# Fitting a minibinder to a bacterial DUF2267 protein

A methionine stood out on the target, a bacterial DUF2267 domain-containing protein: both of the starting minibinder's contacting helices, the first and third, rested against it. All structures and effects on binding described here came from computational prediction, with no laboratory testing.

Target sequence: MSATGLDVFDTTLHKTNAWLKELMEELGLHDRHDAYHALRATLHALRDRLPIEEIAQLGAQLPMLVRGFYYEGWDPTDTPLRDRRPEAFLALVAQEFPSDELIDPEPIARAVFRVLARRVSEGEIEDVKHVLPAGIREFWP

Starting binder, 65 residues: SFLKNLKIDPLAALVPLYKFYGLSEKEIREEIARKAKKRGLNDKDLKEVFERHERDMGEDAEASQ

Structure prediction before any mutation:
């Protein structure tokens, strides 16, 4: 392990916090934990709709810590999920929040996709949009 | 190979996440080993997971300069 390993870990924390701050601004959130849940839930729902090659290509452009929770819980044998309806996608986003919490997943997904579109290369975002069902593509800016 | 990287890279990505969660180095190694075996990876592949993680750490250090 290199002598700069702690500095690199601090760097990915700063990058991750920058993503969360931007998402907080997009959604009007004051709690970073809510932004973390929004980002994680939407990335999981997106990941599970992508073919495996696109999952890997998108993951390579995420900050190290964001990439970690993007891959957390991923089961490659179940992806891509077959239900192409936007309602099924949004249900997956909502599912990662506590069951007693009333949330609207569509503004959450739209805000996360705006953050991705600003932080990930234009070419990769176009590749992702191209492979998604049309109803889910509509959530992208 | 591309197929092998599809099994290794996602596991390597979990290492910094588990550090963020506060798992000890031993707990991280045990959990990654468990997931690797479930995916059919051998001990050589498991070593490569941690080498990929170290390479990723080095690349991020260079990018921040």

Each round made substitutions in the best binder so far, the incumbent, and was judged against it.

## Helix 1 and the surface from Phe9 to Trp74

Round 1 changed leucine 14 to tyrosine and leucine 17 to phenylalanine, and predicted binding was weaker. Binder Leu14 had touched target Glu72, while Leu17 lay over target Gly68, Phe69 and Glu72. The variant could not be placed reliably, and either ring may have crowded this surface.

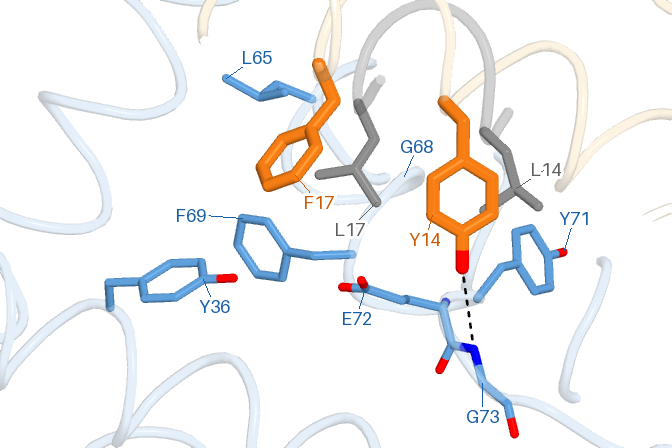
Leucine 14 to tyrosine and leucine 17 to phenylalanine near target Gly68, Phe69 and Glu72, with old side chains gray, new ones orange and target residues blue. Throughout, dashed lines are the polar contacts of just the one model drawn; the text follows the consensus of the predictions, so the two can differ.

Round 2 paired proline 10 to leucine with leucine 17 to phenylalanine, and ranked lower. Binder Pro10 had rested on target Tyr71 and Trp74, but no dependable pose emerged for the variant. Phe17 was a suspect common to both rounds, though it was never tested alone.

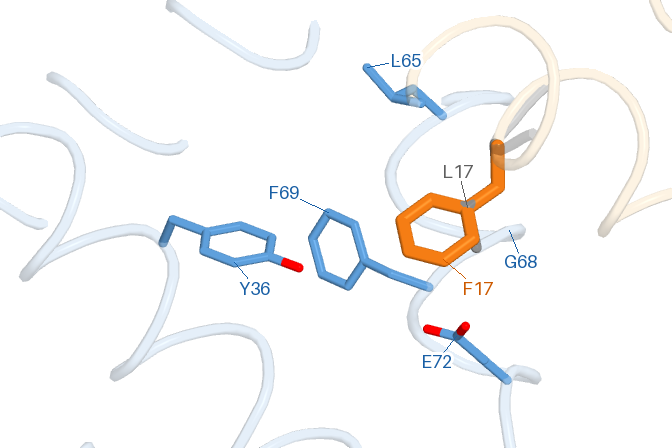
Leucine 17 to phenylalanine beside target Leu65, Gly68, Phe69 and Glu72.

In round 3, phenylalanine 20 to asparagine was predicted to diminish binding. The binder's ring had covered target Leu13 and Leu65, and without it the pose became uncertain. A small polar amide was probably a poor partner for those leucines.

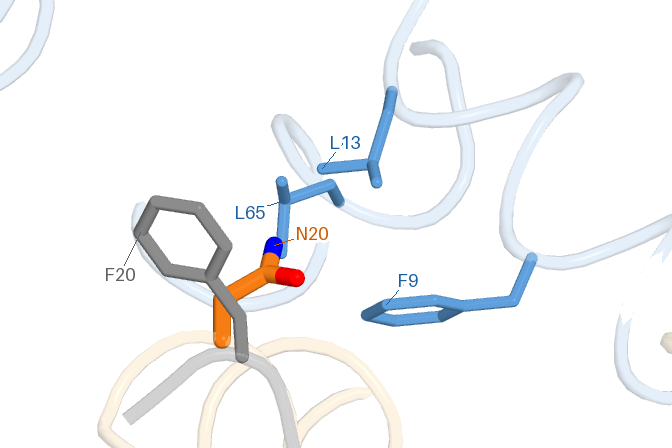
Phenylalanine 20 to asparagine, overlaid on the earlier pose, near target Phe9, Leu13 and Leu65.

Predicted affinity fell with proline 16 to valine in round 4. Binder Pro16 had sat against target Met64. Valine is also nonpolar, and with no trustworthy pose the cause remained unclear.

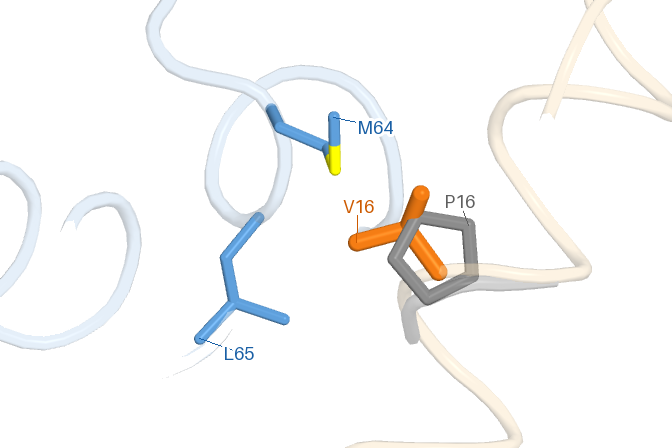
Proline 16 to valine, overlaid on the earlier pose, beside target Met64 and Leu65.

Round 5 combined leucine 17 to alanine with lysine 19 to isoleucine, and predicted binding was much stronger. Binder Ala17 kept target Gly68 and Phe69 but let go of Glu72, while Ile19 took over the lysine's contact with target Phe9. Binder Pro16 also reached target Leu65, and Phe20 reached target Phe69.

An uncharged, branched side chain plausibly suited the Phe9 ring better, and alanine may have let the helix settle closer, but this round could not separate the two. The pair became the incumbent.

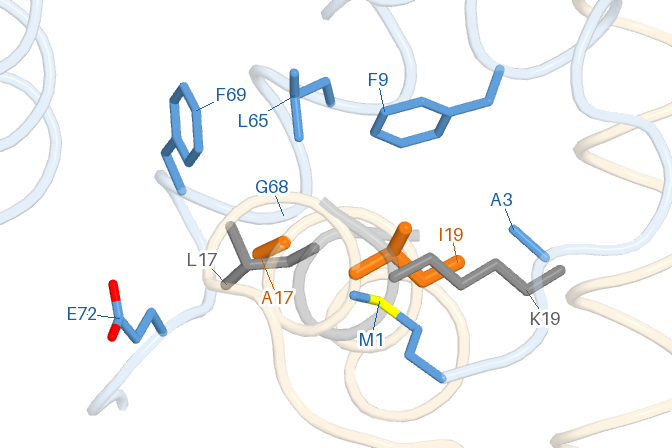
Leucine 17 to alanine and lysine 19 to isoleucine near target Phe9, Gly68, Phe69 and Glu72.

Round 6, leucine 6 to glutamate with leucine 14 to phenylalanine, ranked far lower. Binder Leu6 had leaned on target Ile52, and Leu14 on target Tyr71 and Glu72. No convincing pose remained. A charge against isoleucine, extra bulk at position 14, or both could have been responsible.

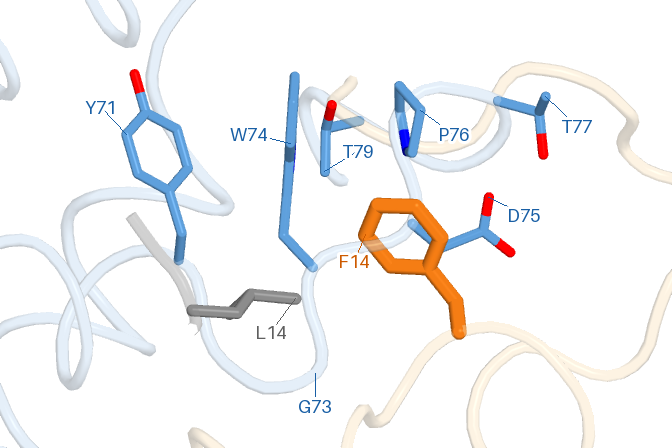
Leucine 14 to phenylalanine, overlaid on the earlier pose, near target Tyr71, Trp74 and Pro76.

Isoleucine 19 to valine left predicted binding about level in round 7. The shorter side chain still met target Phe9, suggesting that either branched hydrocarbon would serve. The incumbent kept Ile19.

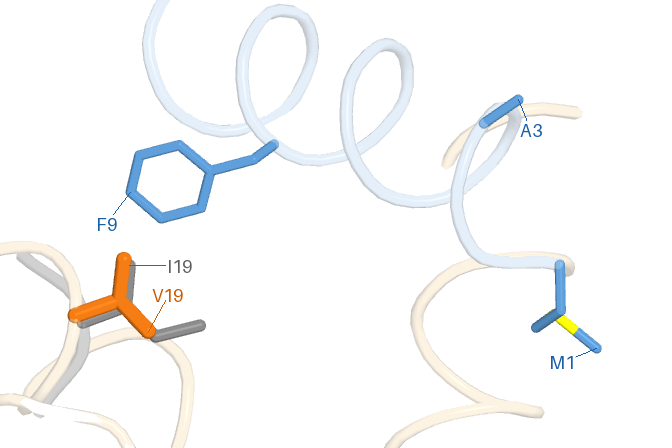
Isoleucine 19 to valine beside target Met1, Ala3 and Phe9.

With phenylalanine 20 to glutamine in round 8, predicted affinity fell sharply. Binder Phe20 had been touching target Leu13, Leu65 and Phe69, and the variant had no reliable placement. Glutamine reaches farther than asparagine, yet neither amide appeared to suit this oily patch.

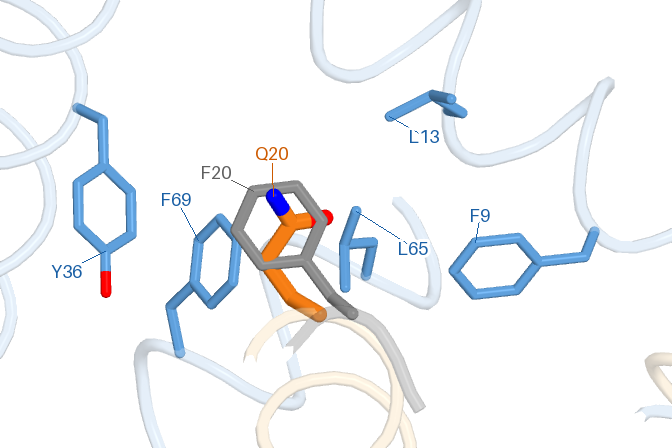
Phenylalanine 20 to glutamine, overlaid on the earlier pose, among target Phe9, Leu13, Leu65 and Phe69.

## Helix 3 beside Thr12 and Lys15

In round 9, aspartate 60 to glutamate was predicted to boost binding greatly. In the incumbent, binder Asp60 had touched target Met64 and held target Lys15 through a salt bridge and a backbone hydrogen bond. Glutamate gave up that hydrogen bond but kept the bridge, and formed hydrogen bonds to target Thr12 and the Met64 backbone. It also nestled against target Val8, Thr12, Lys15, Pro63 and Met64, although binder Ala61 lost Val8.

Since the charge was unchanged, the likely benefit was reach: an extra methylene brought the carboxylate to new partners. Glu60 was carried forward.

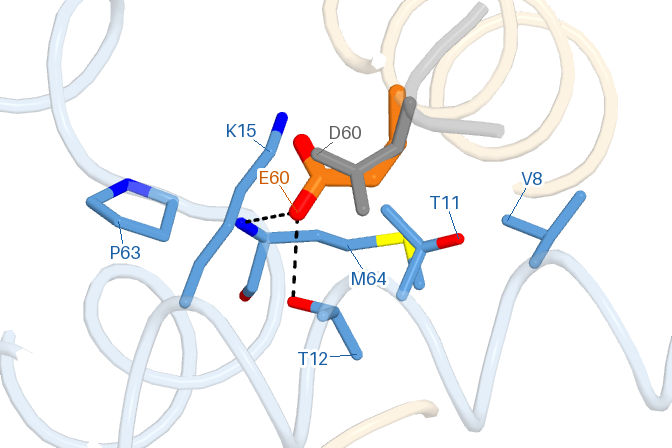
Aspartate 60 to glutamate among target Val8, Thr12, Lys15, Pro63 and Met64.

## Helix 1 from the Trp74 loop to Met64

Proline 10 to valine ranked higher in round 10. Valine retained the contacts with target Tyr71 and Trp74 and added target Pro76, which binder Lys7 now touched too. It may have filled the space beside the rings better, or steadied the helix by restoring the backbone NH that proline lacks. Val10 joined the incumbent.

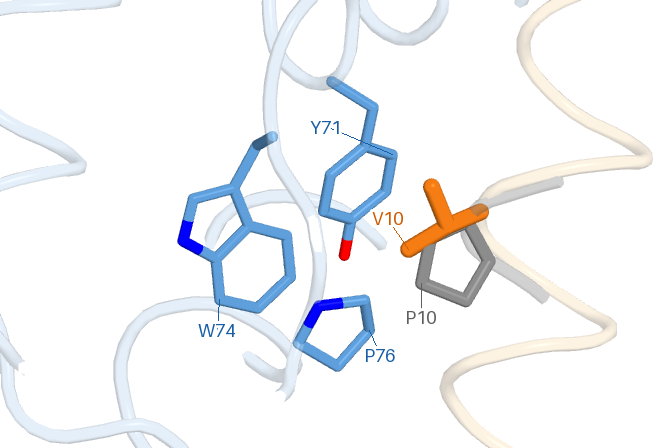
Proline 10 to valine against target Tyr71, Trp74 and Pro76.

Round 11 changed phenylalanine 2 to glutamine and alanine 13 to isoleucine, and predicted binding was far weaker. Binder Phe2 had rested on target Ile52 and Glu53, whereas glutamine found no lasting partner. Ile13 added target Met64 and Gly68 to alanine's contacts with Arg67 and Tyr71.

Binder Pro16 traded target Leu65 for Phe9, Lys7 left target Pro76, and Asp56 lost its salt bridge to target Arg67. Isoleucine may have wedged the helix out of position, but losing the aromatic anchor could equally have explained the drop.

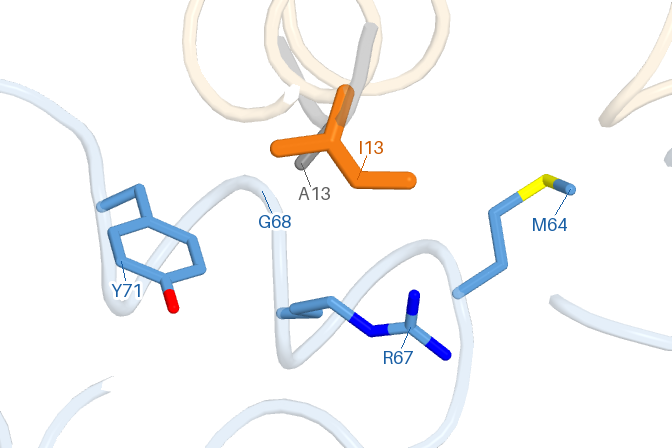
Alanine 13 to isoleucine near target Met64, Arg67, Gly68 and Tyr71.

Round 12 tried proline 16 to valine on the current incumbent, and predicted affinity fell. Valine added target Phe9 to proline's contacts with Met64 and Leu65, but binder Leu3, Leu6 and Lys7 all lost target Pro76. A local gain seemed to have come at the cost of shifting the start of the helix.

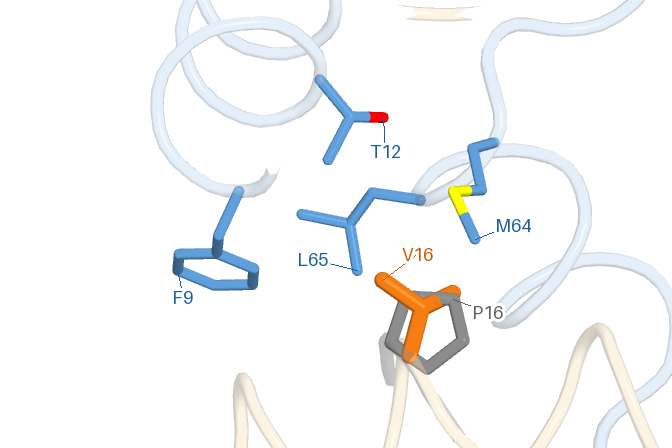
Proline 16 to valine among target Phe9, Thr12, Met64 and Leu65.

Round 13, alanine 17 to leucine, made little difference to predicted binding. Leucine kept target Gly68 and Phe69 and regained Glu72, and binder Ile19 picked up target Met1. In exchange, binder Leu14, Pro16 and Tyr21 lost target Glu72, Leu65 and Phe69, respectively.

Ala17 stayed. The tie suggested that position 19 had supplied much of round 5's gain, although the background had since changed.

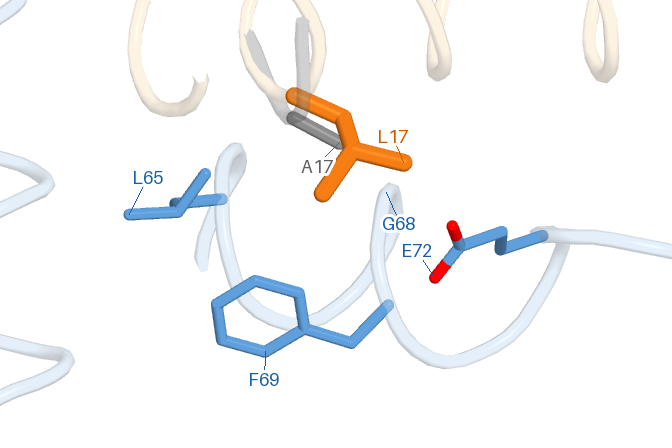
Alanine 17 to leucine beside target Leu65, Gly68, Phe69 and Glu72.

## Both helices around Phe9 and Met64

Round 14 joined proline 16 to valine with aspartate 56 to leucine, and predicted affinity rose. Binder Val16 again touched target Phe9, Met64 and Leu65, while Leu56 exchanged aspartate's salt bridge with target Arg67 for contact with Met64. Binder Phe20 gained target Phe9, and Met57 gained target Phe9 and Thr12. Binder Ala13 lost target Tyr71, and Glu60 lost its bridge to target Lys15.

Valine alone had ranked lower against this same incumbent, so Leu56 made the difference, probably by completing a hydrophobic cluster around Met64. Whether it needed Val16 went untested. Both were kept.

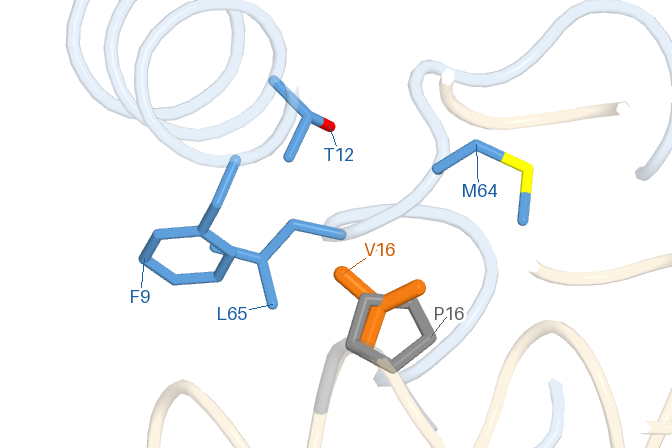
Proline 16 to valine beside target Phe9, Thr12, Met64 and Leu65.

Phenylalanine 20 to leucine weakened predicted binding in round 15. Leucine held target Phe9, Leu65 and Phe69 but no longer reached Leu13, and binder Tyr21 lost target Phe69. Being nonpolar was apparently not enough, as the patch seemed to need the ring's size and shape.

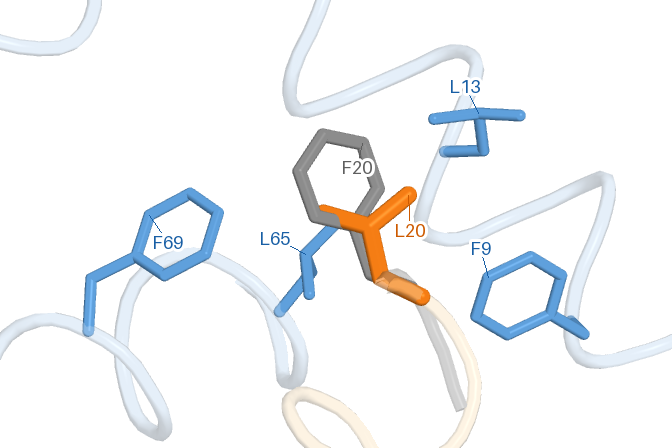
Phenylalanine 20 to leucine among target Phe9, Leu13, Leu65 and Phe69.

Methionine 57 to leucine ranked about the same in round 16. Leucine preserved the contacts with target Val8, Thr12 and Met64 and dropped Phe9, which therefore looked like a dispensable partner for this position. The incumbent retained Met57.

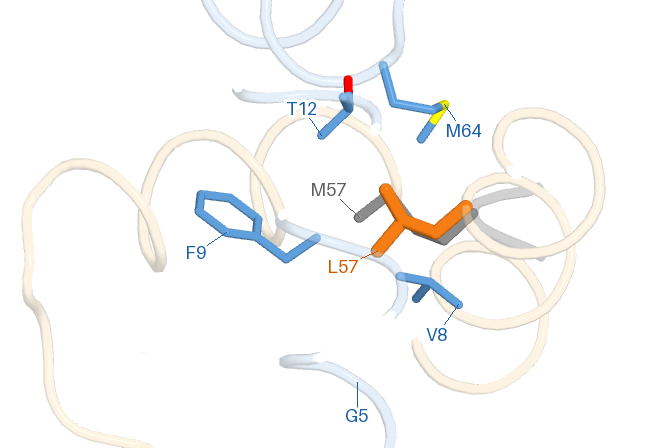
Methionine 57 to leucine near target Val8, Phe9, Thr12 and Met64.

## The whole interface

The best design was the incumbent from round 14, carrying Val10, Val16, Ala17, Ile19, Leu56 and Glu60. It ranked far higher than the starting binder, and its interface was predicted with confidence.

Final sequence: SFLKNLKIDVLAALVVAYIFYGLSEKEIREEIARKAKKRGLNDKDLKEVFERHERLMGEEAEASQ

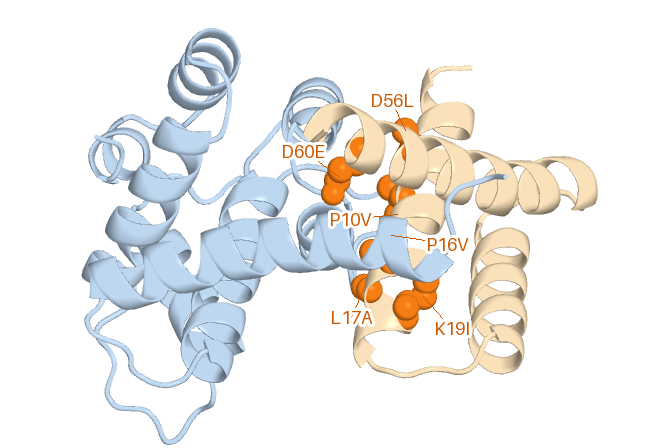
The final complex, with the target pale blue, the binder pale orange and the side chains that differ from the start as orange spheres.

The predictions favored a hydrophobic core over target Phe9, Leu13, Met64, Leu65 and Phe69. On the binder, that meant phenylalanine at 20, isoleucine or valine at 19, methionine or leucine at 57, and Leu56 together with Val16. Position 17 accepted alanine or leucine.

Around that core, they favored binder Glu60 for its reach to target Thr12 and the Met64 backbone, and Val10 against target Tyr71 and Trp74. Binder Tyr21 hydrogen-bonded to target Tyr36 and Glu72 in both the starting and final designs, but was never varied.

They argued against amides or leucine at binder position 20, and against valine at 16 on its own. Polar residues at 2 or 6, isoleucine at 13, leucine at 10 and aromatic rings at 14 or 17 also deserved caution, though each was seen only alongside another substitution.